Student: The target is the bacterial small ribosomal subunit protein bS20: MANSKSAKKRVAVAERNRERNQAVKTRVKTMNKKVVVAVQDQDAEAAKNALSVAYKELDKAVSKGIMKKNTASRKKSRLAAKVNAL

The starting design is a nanobody: QVQLQESGGGLVQPGGSLRLSCAASGFTFSNHNIYWVRQAPEKGLEWVSTIRSDGANTYYKDSVKGRFTVSRDNAKNTLYLQMNSLKPEDAAQYYCAKYRLKIDPENDDFITLHYRGQGTQVTVSS

Predicted complex (target, then binder):
């Protein structure tokens, strides 16, 4: 049985990492939504700007190990296709 | 349930004008962006114009800028499209449309559900 101090430290680190990872995932989802809304509004300039931000957030998620590179590439492709159809 | 009903179409000569109306019910009209789209024979659905919920932000397809004006009266739940300087290429069935985003949890993505009315026909003849 791990001592109480060591176990509490591991729980605190795990909780902090989960919250950080969730924040990144939430930001990716928010940027995805902004792209889709701009496309839906037929606002090509806003859609291009939102796509650029979404790319940066997806790359960030990959670099933090939160998302696999292939998953991020697939999401980028789907978003770009929506914007390019404008 | 969402209902949209377009009216005001008709036959005009090139250079003429028409004003389309879209009566909305079954949702809080003033909270939603509304779109005009059109479909000509043997063509796909084409976006024409968007007006945001506040009525202040409007967007137009390049080929109609300066000729078409979208507006809304939130108190009457009505959307309008004033079409001036009409050209043969504007002839189409015109629809007002509302979109709703739905989360697709399997793909962690958004899909758009499309709502539109029966449309109103605009014909431009020489």
């Amino acid at each position: 049985m791990a001592n109480s101090k060591s176990a509490k430290k591991r729980v605190a680190v795990a909780e902090r990492n989960r919250e950080r990872n969730q924040a990144v995932k939430t930001r990716v989802k928010t940027m995805n939504k902004k792209v889709v809304v701009a496309v839906q509004d037929q606002d090509a300039e806003a859609a291009k700007n939102a796509l650029s931000v979404a790319y940066k957030e997806l790359d960030k998620a990959v670099s933090k190990g939160i998302m696999k590179k292939n998953t991020a590439s697939r999401k980028k492709s789907r978003l770009a296709a929506k914007v390019n159809a404008l | 349930q969402v209902q949209l009903q377009e009216s005001g179409g008709g036959l005009v000569q090139p250079g003429g004008s028409l004003r389309l109306s879209c009566a909305a019910s079954g949702f809080t009209f003033s909270n939603h962006n509304i779109y005009w789209v059109r479909q000509a024979p043997e063509k796909g659905l084409e976006w024409v114009s968007t007006i945001r919920s506040d009525g202040a932000n409007t967007y137009y397809k390049d080929s109609v800028k300066g000729r078409f004006t979208v507006s809304r009266d939130n108190a009457k739940n009505t959307l309008y499209l004033q079409m001036n300087s009409l050209k043969p290429e504007d002839a189409a069935q015109y629809y007002c449309a509302k979109y709703r985003l739905k989360i697709d949890p399997e793909n962690d993505d958004f899909i758009t559900l499309h709502y539109r009315g029966q449309g109103t026909q605009v014909t431009v003849s020489s």

How does it sit on the target?

Tutor: All structures and outcomes here are computational estimates, and none has been measured. Numbering runs sequentially along each chain, with no antibody scheme.

The binder's CDR3 lies against target helices. Its Phe110 rests on the target's Lys29, Asn32, Lys33 and Val36, its Leu101 on Lys33 and Val36, and its Tyr99 on Gln40. Its Asp108 and Asp109 form salt bridges with the target's Lys75 and Lys82.

Where a target helix gives way to a loop, Asp41 meets the binder's Asn33 from CDR1 and Thr50 and Arg52 from CDR2. The binder's Tyr35, Trp47 and Tyr59 lie against the target's Gln40, Gln42 and Asp43, respectively. This is the working design until a variant outperforms it.

Student: What happens with Leu101 to Tyr, in CDR3?

Tutor: That variant underperforms in silico. Leucine sits against the target's Lys33 and Val36, whereas the tyrosine variant cannot be placed reliably. The larger, rigid ring may fit that surface poorly, so leucine stays.

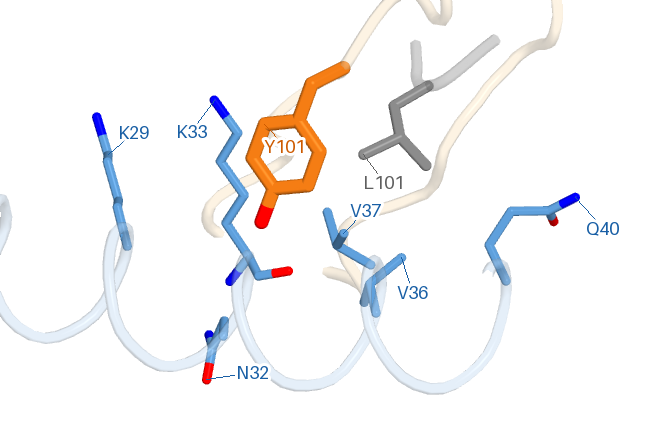
Leu101 to Tyr near target Lys33 and Val36, with the old side chain gray, the new one orange and target residues blue. Throughout, dashed lines are the polar contacts of just the one model drawn; the text goes by what most predictions agree on, which may be fewer bonds.

Student: And Phe110 to Ala, in the same loop?

Tutor: It is predicted to be damaging. The ring spans the target helix from Lys29 to Val36, and without it no dependable binding arrangement emerges. Lysines have long hydrocarbon stems that a ring can cover, and alanine's methyl group is probably too small to do so.

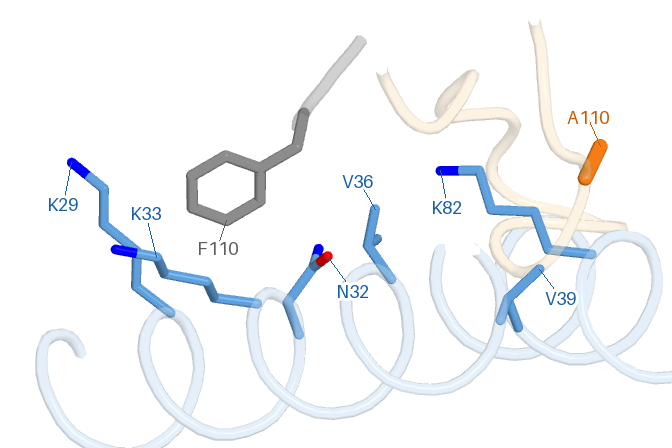
Phe110 to Ala, overlaid on the earlier design's pose, with target Lys29, Asn32, Lys33 and Val36.

Student: How does Asp109 to Ala fare, next door?

Tutor: By the model, it is less likely to bind. Aspartate hydrogen-bonds to the target's Asn32 and pairs with Lys82. Alanine's side chain can do neither, a plausible reason, although the variant's own position is uncertain.

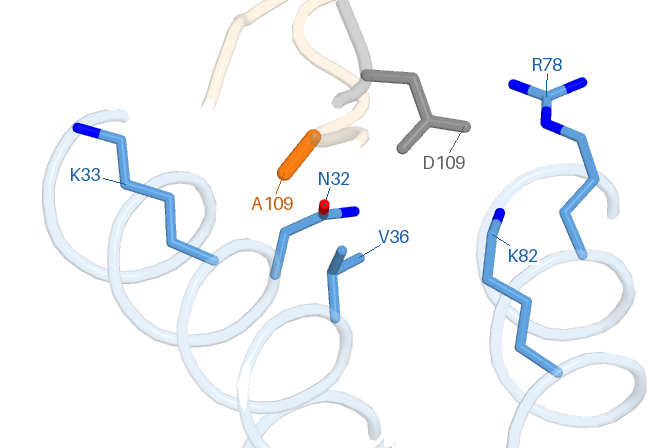
Asp109 to Ala, with target Asn32, Arg78 and Lys82.

Student: What about Leu101 to Thr?

Tutor: It is inferior by the score. Leucine's contacts with target Lys33 and Val36 give way to a complex too uncertain to interpret. Threonine is shorter and more polar. Taken with tyrosine, this suggests that the position suits a medium-sized nonpolar side chain.

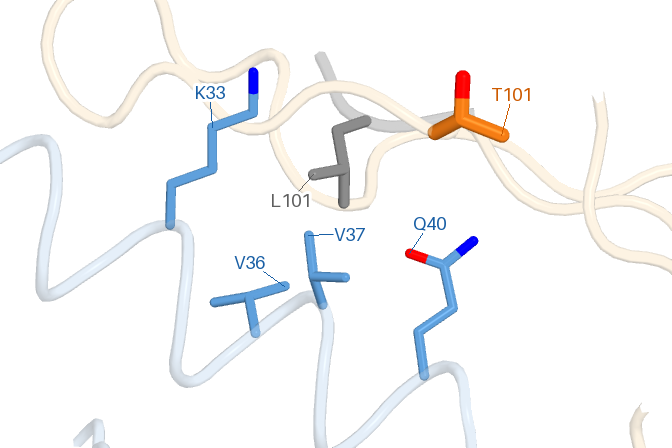
Leu101 to Thr, superimposed on the earlier design's pose, with target Lys33 and Val36.

Student: What does Thr112 to His do, further along CDR3?

Tutor: The edit is predicted to be damaging. Threonine only grazes the target's Val36 and Gln40, so there is little contact to lose. The histidine variant has no trustworthy placement, and its bulkier polar ring may be hard to accommodate.

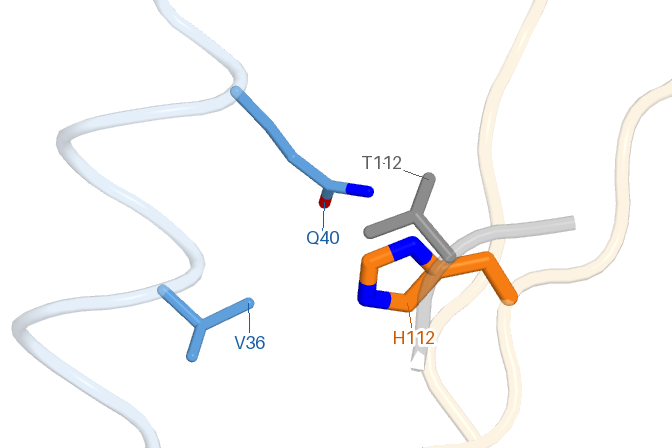
Thr112 to His, beside target Val36 and Gln40.

Student: And Ile103 to Glu, also in CDR3?

Tutor: It underperforms in silico, leaving the starting sequence as the working design. Isoleucine just brushes the target's Lys29. Glutamate could in principle pair with that lysine, but the model finds no convincing complex to support this.

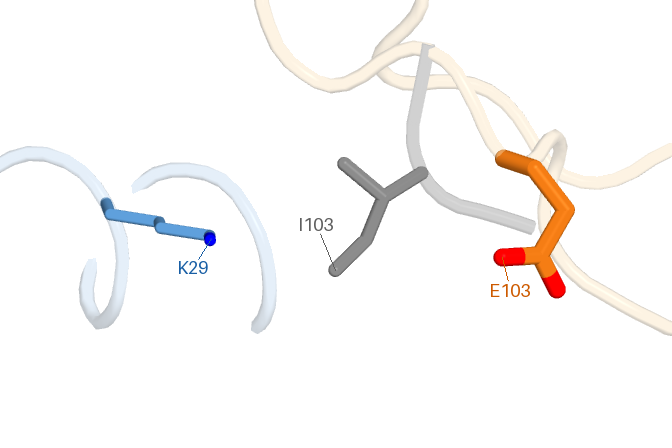
Ile103 to Glu, overlaid on the earlier design's pose, with target Lys29.

Student: What comes of Thr112 to Val?

Tutor: It is far more likely to bind, by the model, and becomes the working design. Where threonine skims target Val36 and Gln40, valine settles against Gln40. The two are similar in shape, but valine has a methyl in place of the hydroxyl. With histidine's result, this suggests a preference for something compact and nonpolar.

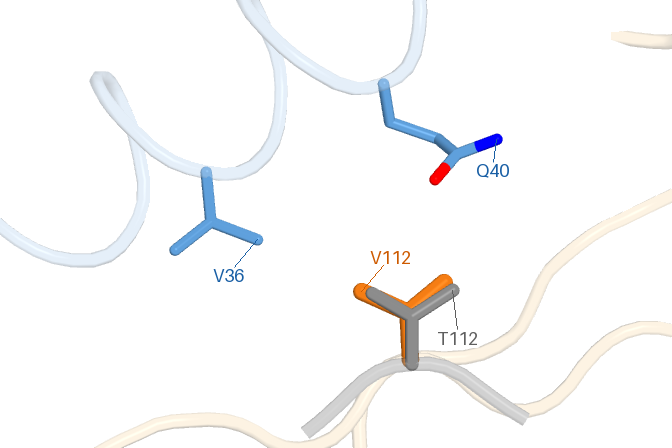
Thr112 to Val, beside target Val36 and Gln40.

Student: With Val112 in place, what about Tyr99 to Pro, near the start of CDR3?

Tutor: That is predicted to be severely damaging. In the working design, tyrosine lies against target Gln40 and hydrogen-bonds to Asp41. With proline, no reliable complex emerges. Proline lacks the aromatic ring and hydroxyl and also constrains the backbone, so lost contacts or altered loop shape could be responsible.

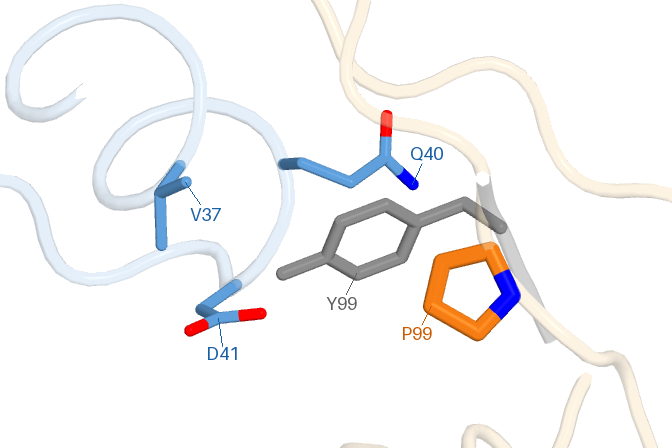
Tyr99 to Pro, superimposed on the earlier design's pose, with target Val37, Gln40 and Asp41.

Student: How does Ile103 to Phe compare?

Tutor: It outperforms the working design in silico and is carried forward with Val112. Isoleucine by now rests on target Lys29, as does phenylalanine, while the binder's Phe110 loses its packing against Val36. These contacts do not explain the gain, though a broad ring may cover the lysine's stem better.

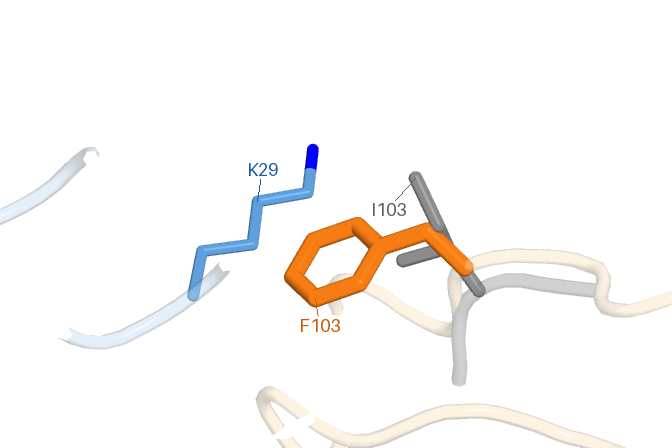
Ile103 to Phe, next to target Lys29.

Student: What about Asp108 to Asn, in CDR3?

Tutor: The variant is inferior by the score. Aspartate engages target Lys75 through packing, a backbone hydrogen bond and a salt bridge. Asparagine makes only glancing contact with Lys75 and Asn32. Since it is similar in size but neutral, the charge probably helps hold this stretch against the target.

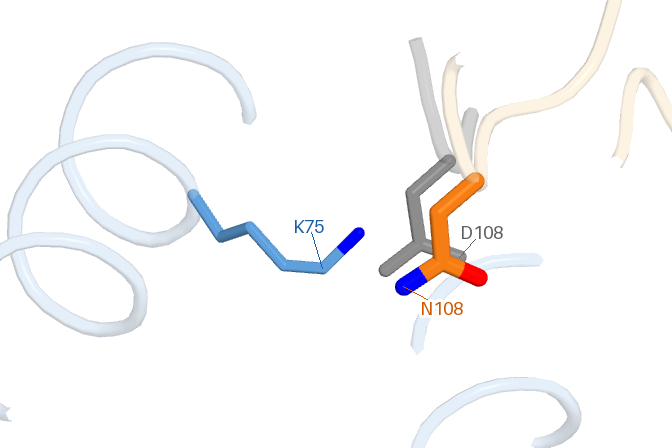
Asp108 to Asn, next to target Lys75.

Student: And Phe103 to Glu?

Tutor: By the model, that is much less likely to bind. Phenylalanine lies on target Lys29, while glutamate again leaves the binder's placement unresolved. Both glutamate variants suggest that this position uses the lysine as a packing surface, so an opposite charge nearby need not help.

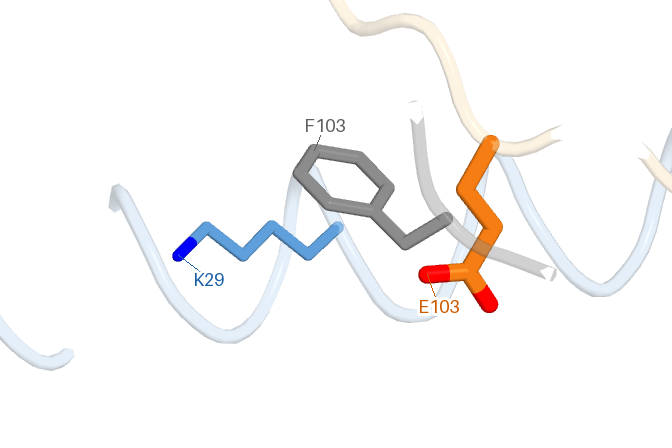
Phe103 to Glu, next to target Lys29.

Student: What happens with Asp109 to Glu?

Tutor: It underperforms in silico. In the working design, aspartate forms salt bridges with target Arg78 and Lys82 and a hydrogen bond with Asn32. Glutamate keeps only the Arg78 bridge. The charge is unchanged, so the extra methylene probably moves the carboxylate away from where it can reach all these partners.

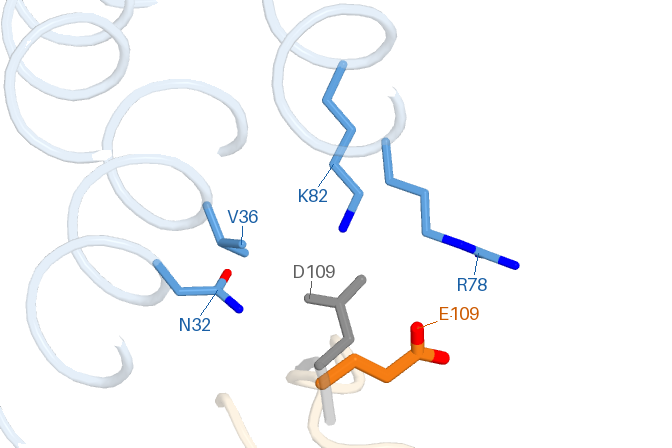
Asp109 to Glu, among target Asn32, Arg78 and Lys82.

Student: Over in CDR2, what does Thr50 to Tyr do?

Tutor: It is predicted to be damaging. Threonine now only lightly touches target Gln40, Asp41 and Gln42. Tyrosine presses against Asp41 and hydrogen-bonds to it, but the binder's Arg52 loses its salt bridge to that same residue. The new contacts seem to be worth less than the one displaced.

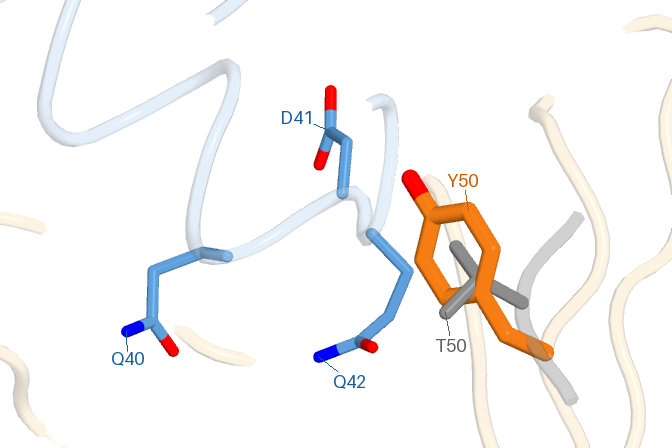
Thr50 to Tyr, with target Gln40, Asp41 and Gln42.

Student: Back in CDR3, how about Phe110 to Gln?

Tutor: By the score, it is far inferior. The ring covers target Lys29, Asn32 and Lys33, and the glutamine variant cannot be positioned with confidence. Glutamine has reach, but a flexible polar chain is presumably a poor substitute for a flat nonpolar face.

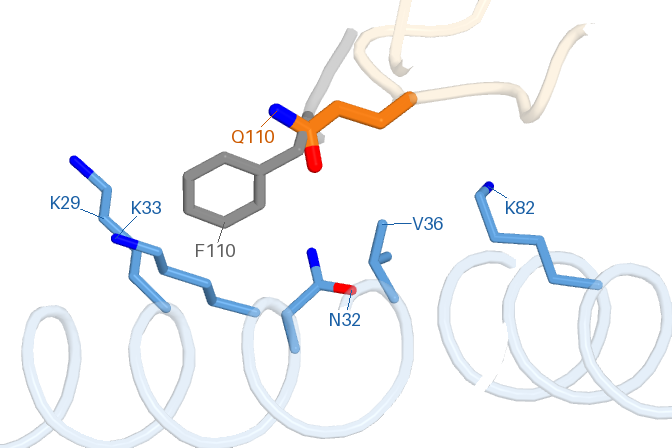
Phe110 to Gln, with target Lys29, Asn32, Lys33 and Val36.

Student: And Phe110 to Ser?

Tutor: It underperforms by a wide margin in silico. The same ring is removed from target Lys29, Asn32 and Lys33, and no credible arrangement results. Alanine, glutamine and serine together point to a need for a large hydrophobic surface here.

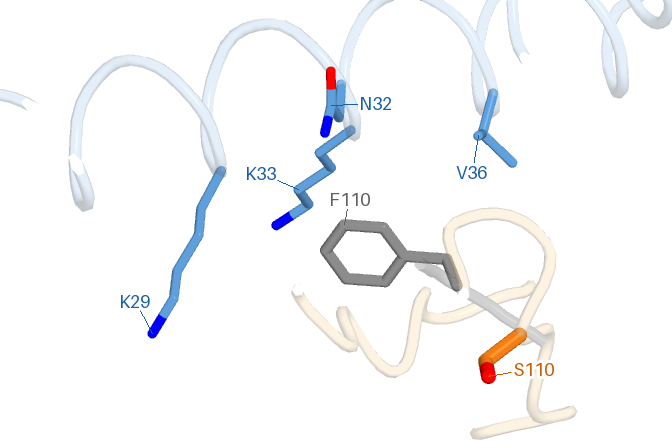
Phe110 to Ser, with target Lys29, Asn32, Lys33 and Val36.

Student: What about Asp109 to Tyr?

Tutor: The edit is predicted to be highly damaging. Aspartate links target Asn32, Arg78 and Lys82, while the tyrosine variant has no dependable placement. Lost charge and added bulk may both matter. With alanine and glutamate, this suggests that the position needs an acid, and a short one.

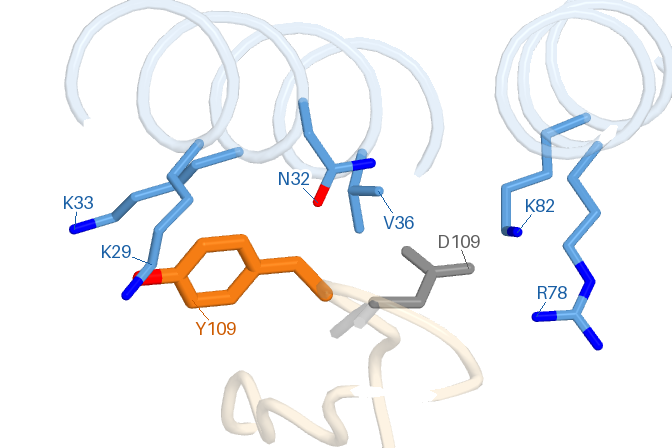
Asp109 to Tyr, among target Asn32, Arg78 and Lys82.

Student: Which design ranks highest overall?

Tutor: The one carrying Thr112 to Val and Ile103 to Phe: QVQLQESGGGLVQPGGSLRLSCAASGFTFSNHNIYWVRQAPEKGLEWVSTIRSDGANTYYKDSVKGRFTVSRDNAKNTLYLQMNSLKPEDAAQYYCAKYRLKFDPENDDFIVLHYRGQGTQVTVSS

It is far superior to the start by the score, and its predicted interface is moderately confident.

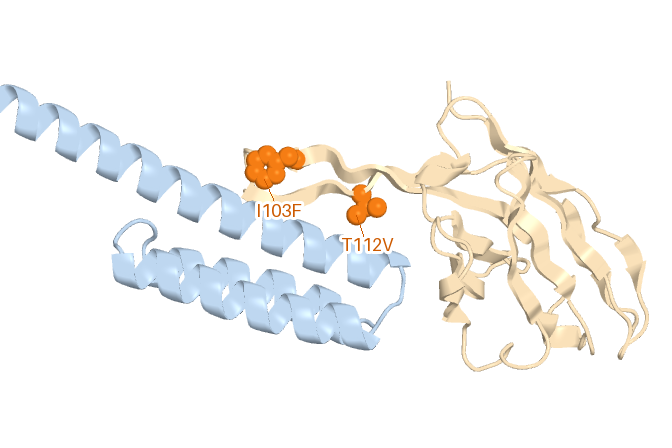
The whole final complex, with the target pale blue, the binder pale orange and the changed side chains, Phe103 and Val112, as orange spheres.

Student: So what does this target want from a binder?

Tutor: The predictions favor a CDR3 that lays hydrophobic side chains along the target helix: Phe103 on Lys29, Phe110 across Lys29, Asn32 and Lys33, medium-sized Leu101 on Lys33 and Val36, and compact Val112 on Gln40. The binder's Tyr99 adds a ring against Gln40 and a hydrogen bond to Asp41.

They also favor short acids facing the target's basic patch, with Asp108 at Lys75 and Asp109 at Arg78 and Lys82, beside a backbone hydrogen bond between the binder's Asn107 and Arg78. At the other end, the binder's Asn33 and Arg52 hold target Asp41, while its Trp47 and Tyr59 meet Gln42 and Asp43, though no variant edits those positions.

The predictions disfavor small or polar replacements for binder Phe110, glutamate at 103, tyrosine or threonine at 101, histidine at 112 and proline at 99. They also argue against neutralizing either aspartate, lengthening Asp109, or adding bulk at 50 at the cost of the Arg52 salt bridge.